Client: What is the target?

Consultant: It is a protein from an unclassified Nitratiruptor that contains the C-terminal domain of the septum formation inhibitor MinC. The site is a set of largely hydrophobic strands bordered by loops carrying charged residues. Structures and binding effects here are all computed, and may be mistaken.

Client: The target sequence is: MQINQYNVSVMEIEIKNEEEFLQFIKPKIPLLKDYLLHLKGDVTRKIENFLDMNRVQYVKNLDLHRLKRVKKQELPIGVDVCDRVVRSGEEIVTRNTVLCLKRVNDGALIKTSGNFIALDSMDGTAECSGNFMLFKKGPKSKIIFHNHVLDNFIDGHLYKVSLDEEGIVIEKIKE

The starting minibinder has 65 residues: DDDDDDDDDDDDDDDDRFRSRKARRKYFAEAIRQALRMFDNGEINLEEFVKNLKDLRKEFEKKNK

Structure prediction before any mutation:
Amino acid sequence: MQINQYNVSVMEIEIKNEEEFLQFIKPKIPLLKDYLLHLKGDVTRKIENFLDMNRVQYVKNLDLHRLKRVKKQELPIGVDVCDRVVRSGEEIVTRNTVLCLKRVNDGALIKTSGNFIALDSMDGTAECSGNFMLFKKGPKSKIIFHNHVLDNFIDGHLYKVSLDEEGIVIEKIKE
Amino acid sequence: DDDDDDDDDDDDDDDDRFRSRKARRKYFAEAIRQALRMFDNGEINLEEFVKNLKDLRKEFEKKNK
């Protein structure tokens, strides 16, 4: 008998509506092959057949001692905190979320595959492919989110830019 | 996540400005990570998240004066 031990990424989905679930999951099938789905709620035979046809791995009754004690597992978040002005000509390239506490000058470049947060004026170029950007728009800034150049901002205002099922969402935040 | 919290050099003596700044940045980064986890987990909404970040920045700037 040979024993191998490894970790598996689990995506837990509570299903309330069959058709809504199928519409949600269909475009994500290639991504889901890297996950074990833990299905809860209204798991119908049609859902099971669809997942089986697409070779998506799933379980319905995952009852592990560890899961009962964990409120919600938080993913590790790497955060790079920049507590100084990011100067013209500086480049920050990272996988971590970047938090800028001071202004980001024109001519600075921040590129991250994590989230981007700038709480002072952002005049440089920010390229983010994470889940969201949160920034205070400066007059000269260039905002790139998931390879899209965005320009629907009013200077001096705080914005959140995120990605949902319909595309890129821009929210102006009341200060 | 109190594994890193028994750090005894947080007493903030007057003559320890350089070490104090590094310690404040580490504390601040941890507080930001916590706020991010709460937001990602849905424990706080966007308005609460932004407020937490602004409050944390205010605290950080106050200690730098």
């Amino acid at each position: 008998m040979q024993i191998n031990q490894y970790n598996v990424s689990v995506m837990e989905i509570e299903i309330k509506n069959e058709e809504e679930f199928l519409q949600f999951i269909k475009p994500k099938i290639p991504l889901l092959k890297d996950y074990l789905l833990h299905l809860k709620g209204d798991v119908t035979r049609k859902i099971e057949n669809f997942l089986d046809m697409n070779r998506v791995q799933y379980v319905k009754n995952l009852d592990l001692h560890r899961l009962k004690r964990v409120k919600k597992q938080e993913l590790p978040i790497g955060v790079d905190v920049c507590d100084r002005v990011v100067r013209s000509g500086e480049e920050i390239v990272t996988r971590n979320t970047v938090l800028c506490l001071k202004r980001v000058n024109d001519g600075a470049l921040i590129k991250t595959s994590g989230n981007f947060i700038a709480l002072d004026s952002m005049d440089g170029t920010a390229e983010c492919s994470g889940n969201f950007m949160l920034f205070k728009k400066g007059p000269k800034s260039k905002i790139i989110f998931h390879n899209h150049v965005l320009d629907n901002f009013i200077d001096g205002h705080l914005y959140k830019v995120s990605l949902d099922e319909e595309g890129i969402v821009i929210e102006k935040i009341k200060e | 996540d109190d594994d890193d919290d028994d750090d005894d050099d947080d007493d903030d003596d007057d003559d320890d400005r350089f070490r104090s700044r590094k310690a404040r940045r580490k504390y601040f980064a941890e507080a930001i990570r916590q706020a991010l986890r709460m937001f990602d987990n849905g424990e706080i909404n966007l308005e609460e998240f932004v407020k937490n970040l602004k409050d944390l920045r205010k605290e950080f700037e106050k200690k730098n004066k």

How are mutants compared?

Consultant: Each is judged against the parent sequence, the best design so far. The binder has an acidic tail followed by two helices. Mutations are always in the binder; every residue mentioned from 72 upward is the target's.

Client: What do L46Q and F49V do together?

Consultant: In the second helix, L46 rests against the target's K160 and I173, and F49 against F132. The mutant comes out behind in the prediction, with no reliable placement on the target. Making one side chain polar and shrinking the other probably weakens hydrophobic packing.

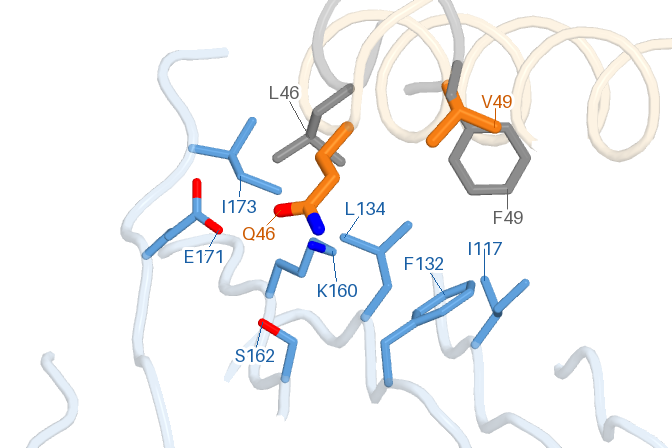
L46Q and F49V near the target's F132, K160 and I173, with old side chains gray, new ones orange and target residues blue. Here and below, any dashes link polar atoms that lie close in one sampled model; some don't hold up in repeat predictions, and the text doesn't count them.

Client: And F28K, F39V and R57V?

Consultant: In the first helix, F28 touches V81 and L101, and F39 touches F132 and K160. In the second, R57 lies against L119 and hydrogen-bonds to its backbone. The predicted effect is negative, and the binding geometry becomes uncertain. Losing the aromatic rings or the hydrogen-bond donor could each contribute.

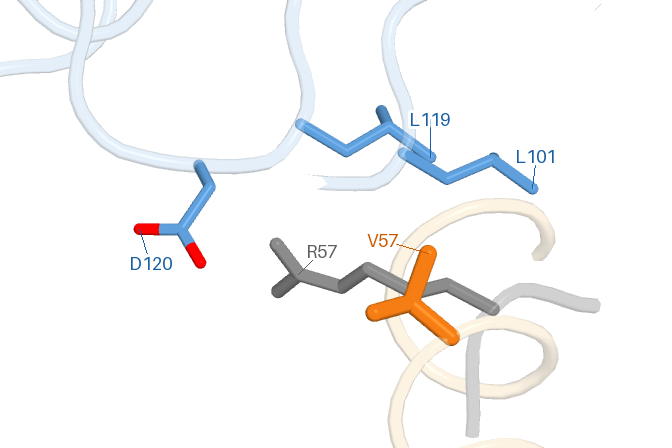
R57V beside the target's L101, L119 and D120.

Client: What about R33G with F49Y?

Consultant: R33, in the first helix, leans on V79, while F49 meets F132. This pair is predicted to diminish binding, and no clear arrangement emerges. Glycine can destabilize a helix, and tyrosine brings a hydroxyl to a nonpolar surface; either may be responsible.

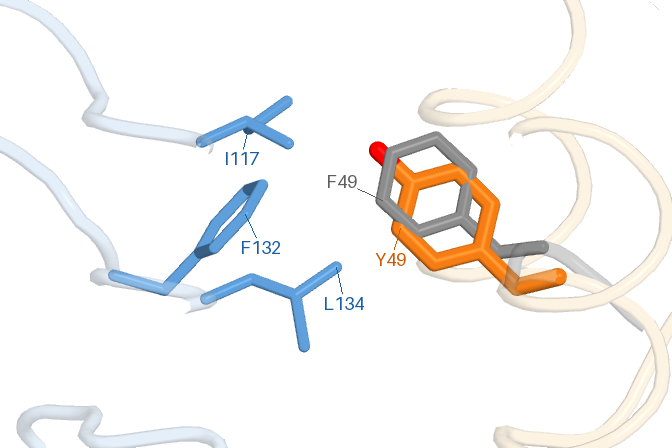
F49Y with the target's I117, F132 and L134.

Client: How do R57K and E61Y fare?

Consultant: R57 bonds to the L119 backbone, while E61, further along the helix, has no lasting contact. The mutant comes out ahead in the prediction and becomes the parent sequence. K57 touches L101 and L119 and bonds to the L101 backbone. Y61 lies against L101 and K102 and hydrogen-bonds to the D83 backbone, although the binder's F28 loses L101. Both new side chains pair a nonpolar body with a polar tip, which plausibly suits this mixed edge of the site. Their contributions cannot be separated.

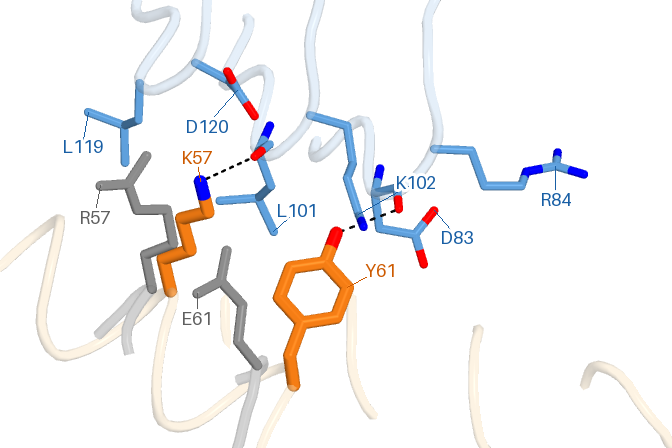
R57K and E61Y among the target's D83, L101, K102 and L119.

Client: What happens with K54R, F60N and Y61F?

Consultant: All sit in the second helix. K54 forms a salt bridge with E175, F60 touches D83 and L101, and Y61 bonds to the D83 backbone. The predicted effect is strongly negative, leaving no dependable model of the complex. Arginine keeps the charge, so losing the F60 ring or Y61 hydroxyl seems the likelier cause.

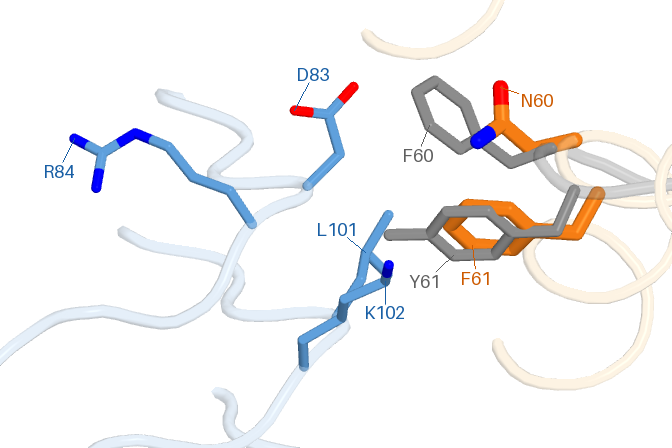
Y61F and F60N near the target's D83, L101 and K102.

Client: And F49Y alone?

Consultant: In this parent sequence, F49 nestles against F132 and L134. The mutant comes out far behind in the prediction, without a settled position. Only a hydroxyl is added, which suggests that this hydrophobic spot lacks room for it or a partner to replace the water it sheds.

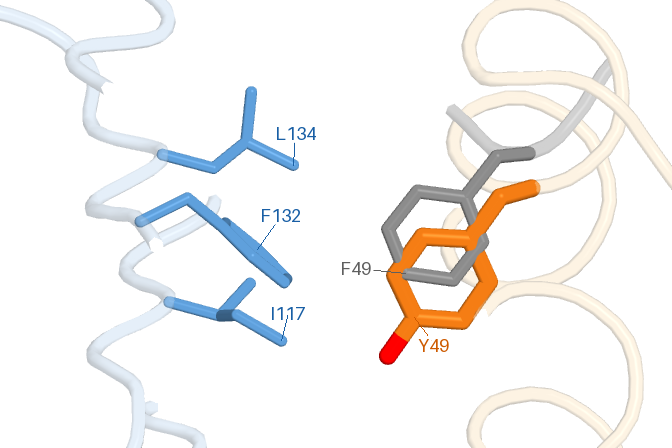
F49Y facing the target's I117, F132 and L134.

Client: What does I32V do?

Consultant: I32, in the first helix, contacts V79 and L99. The predicted effect is about neutral, so the parent sequence stays. V32 keeps those partners, and the binder shifts: its F28 gains V81, L99 and L101, while its R25 stops resting on D83. The extra carbon of isoleucine appears dispensable.

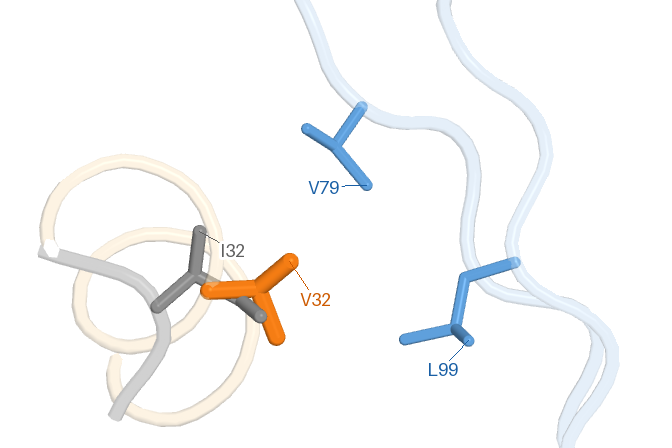
I32V beside the target's V79 and L99.

Client: How about L53K?

Consultant: L53, in the second helix, sits against I117 and L119. This mutation is predicted to diminish binding sharply, and the binder finds no convincing fit. Burying a charge between those nonpolar side chains is probably too costly.

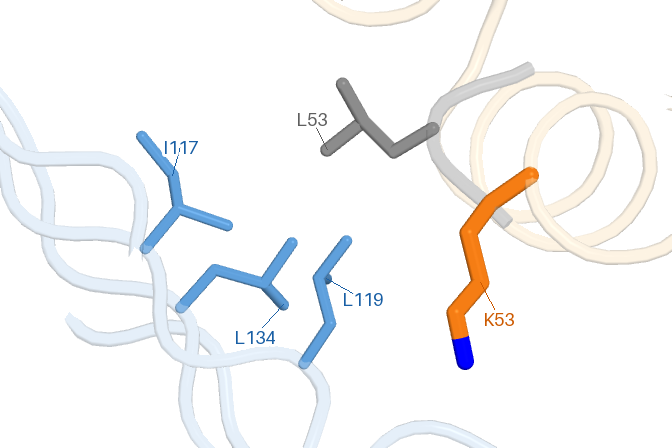
L53K with the target's I117, L119 and L134.

Client: And F28L?

Consultant: F28 has no consistent target contact in the current parent sequence. The mutation is predicted to boost binding and is carried forward. The binder repositions, and L28 touches L101. A smaller hydrophobic side chain may settle more easily here than a rigid ring.

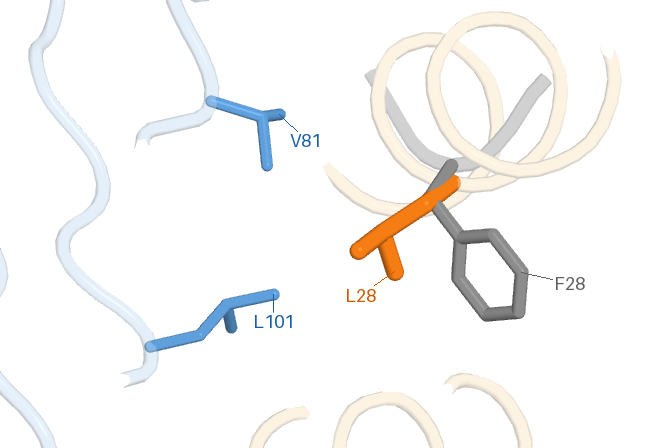
F28L near the target's V81 and L101.

Client: What about D8K, I32T and K54R?

Consultant: D8, in the tail, has no stable partner; I32 touches V79 and L99, and K54 pairs with E175. The predicted effect is positive, and all three join the parent sequence. T32 and R54 keep the same partners, while K8 remains unengaged. The contacts don't explain the gain, and no single mutation can be credited.

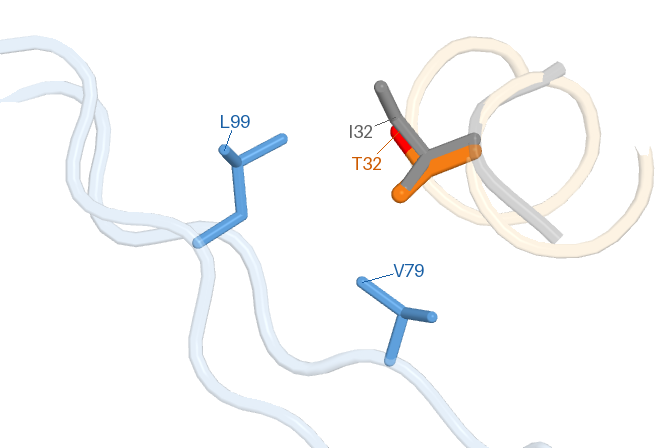
I32T next to the target's V79 and L99.

Client: How do R25A, L28K and L36V turn out?

Consultant: Along the first helix, R25 forms a salt bridge with D83, close to the like-charged R84. L28 now touches V81, L99 and L101, and L36 meets F132. In the prediction this mutant falls far behind, with no trustworthy placement. Removing a salt bridge, putting charge on a hydrophobic patch and shortening a packing residue could all hurt.

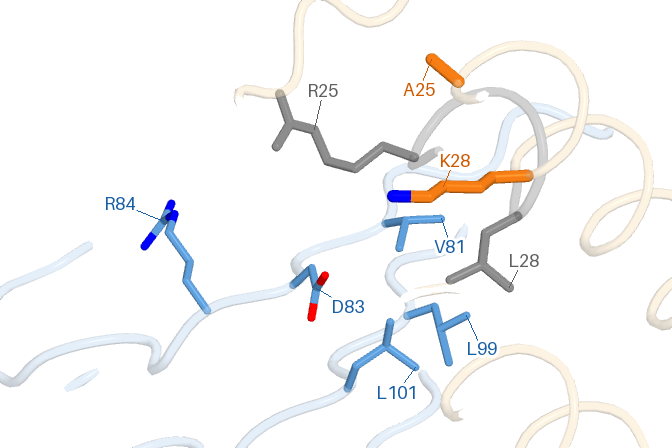
L28K and R25A near the target's V81, D83, L99 and L101.

Client: And R21Q, T32L and L46F?

Consultant: R21, in the first helix, also pairs with D83. T32 touches V79 and L99, and L46 touches K160 and I173. Together the mutations are predicted to diminish binding. Q21 only grazes D83. L32 additionally reaches I117, and F46 adds F132 and L134, but the binder's F39 loses F132 and K160, and its F49 loses L134. The larger side chains may displace their neighbours, though the lost salt bridge could matter too.

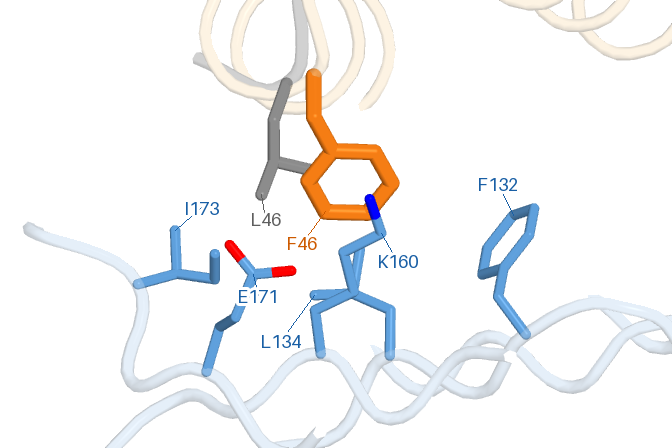
L46F among the target's F132, L134, K160 and I173.

Client: What do L28Q and R33W do?

Consultant: L28 covers V81, L99 and L101, while R33 lies along I77 and V79. The predicted effect is large and negative. Q28 retains only V81; W33 touches V79 and bonds to the P76 backbone. The binder shifts, bringing its R24 to D83 and its L36 to T97, but its R21 salt bridge and its R25 and F60 packing with D83 disappear. The new contacts apparently fail to repay the disruption.

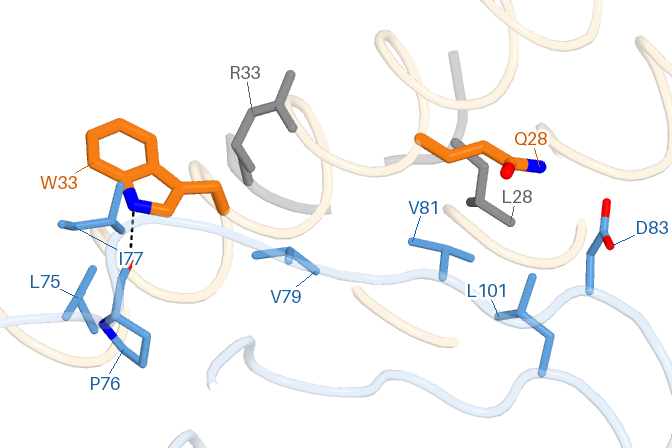
R33W and L28Q near the target's P76, V79, V81 and L101.

Client: What about R25H?

Consultant: R25 lies against D83 and makes a salt bridge with it, near R84. The mutant comes out behind in the prediction. H25 touches V81 and D83 and hydrogen-bonds to D83, but histidine is mostly uncharged. The charge pairing seems worth more than any relief from R84's repulsion.

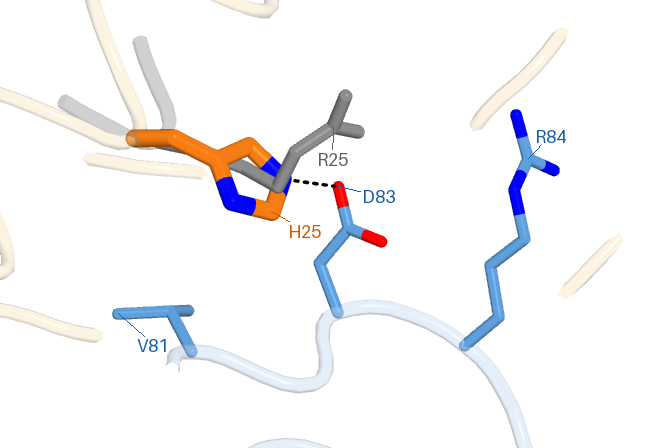
R25H with the target's V81, D83 and R84.

Client: And R25P with K57L?

Consultant: R25 pairs with D83; K57 touches L101 and L119 and bonds to the L101 backbone. The pair is predicted to diminish binding greatly, and the placement becomes unreliable. Neither replacement can make the original polar interaction, and proline may also distort the first helix.

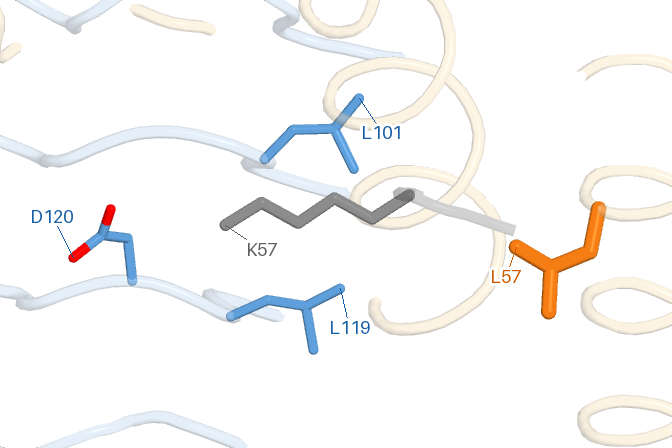
K57L beside the target's L101, L119 and D120.

Client: How do D3H, L46F and F49R fare?

Consultant: D3, in the tail, just brushes V85 and R87. L46 contacts K160 and I173, and F49 contacts F132 and L134. The prediction puts this mutant far behind, with no well-defined complex. Arginine at the hydrophobic position 49 is the likeliest cause, though crowding by F46 may contribute.

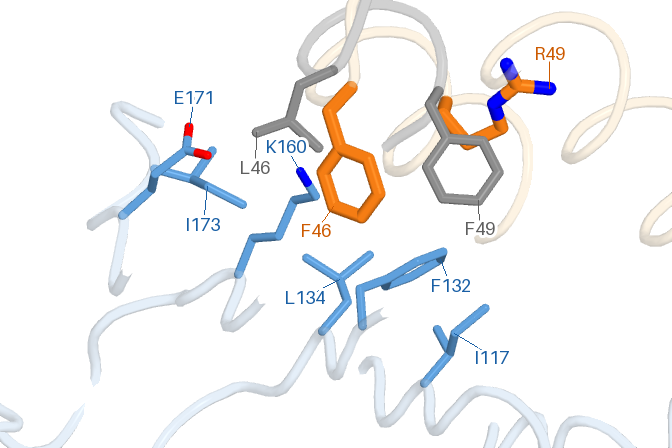
L46F and F49R near the target's F132, L134, K160 and I173.

Client: What about R21E, F49Y and K57I?

Consultant: R21 pairs with D83, F49 meets F132 and L134, and K57 bonds to the L101 backbone. The predicted effect is heavily negative, and no credible fit appears. F49Y alone is already damaging in the predictions, so the costs of placing glutamate near D83 and removing lysine's amine remain uncertain.

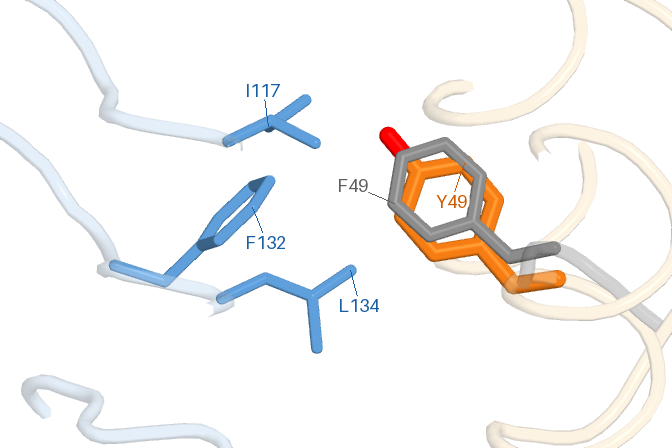
F49Y near the target's I117, F132 and L134.

Client: And D7E, F39Y and L53H?

Consultant: The tail's D7 forms a salt bridge with R84, F39 touches F132 and K160, and L53 touches I117 and L119. This mutant comes out well behind in the prediction, by a large margin. E7 loses its partner, Y39 keeps F132 and hydrogen-bonds to K160, and H53 keeps only L119. As the binder shifts, its T32 and R33 gain contacts, but its R21 loses the D83 salt bridge and its L28 leaves V81 and L99. Polarity at 53 may be the problem, as with L53K, but it is not isolated here.

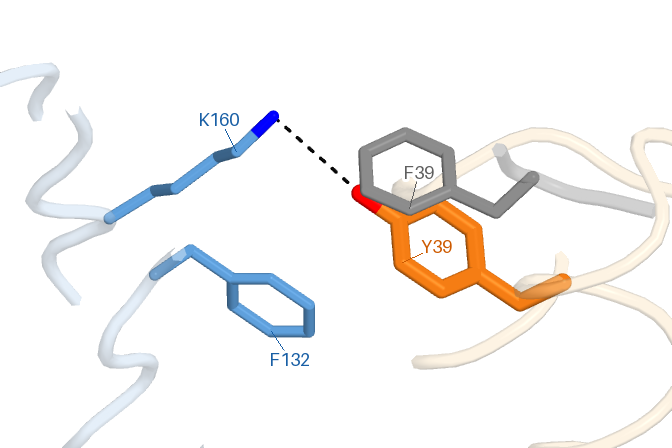
F39Y beside the target's F132 and K160.

Client: What does D3E do?

Consultant: D3 makes only glancing contact with V85 and R87. Predicted binding is essentially unchanged, and the parent sequence stays. E3 has no persistent partner; keeping the charge at such a peripheral position probably changes little.

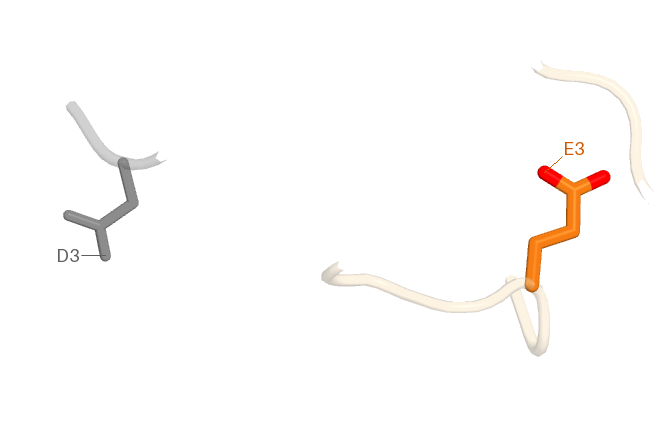
D3E in the binder's tail, with no target residue close enough to be drawn.

Client: Which design is best overall?

Consultant: The one carrying D8K, F28L, I32T, K54R, R57K and E61Y. It comes out far ahead of the start in the prediction, with a confidently modelled interface.

Its sequence is: DDDDDDDKDDDDDDDDRFRSRKARRKYLAEATRQALRMFDNGEINLEEFVKNLRDLKKEFYKKNK

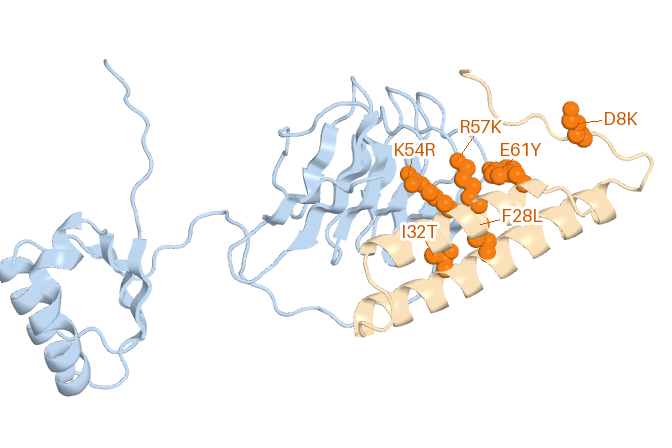
The final complex, with the target pale blue, the binder pale orange and side chains that differ from the start as orange spheres.

Client: What does this target want from a binder?

Consultant: The predictions favor hydrophobic side chains over the target's strands. The clearest cases are the binder's F49 against F132 and L134, L53 against I117 and L119, and L28, preferred to phenylalanine, against V81, L99 and L101. The binder's L36, F39, L46, V50 and F60 extend that packing, while position 32 accepts isoleucine, valine or threonine.

Around the rim, the predictions favor positive residues at binder positions 21 and 25 facing D83, and at 54 facing E175. K57 and Y61 are favored as a pair, combining packing with hydrogen bonds to the target backbone. In the final model, the binder's D1, D7 and D40 also pair with R103, R84 and K72, respectively.

The predictions disfavor a hydroxyl at 49, a charge at 53 and histidine at 25. On weaker evidence from combined mutations, they also argue against polar residues at 28, extra bulk at 46 and purely hydrophobic side chains at 57.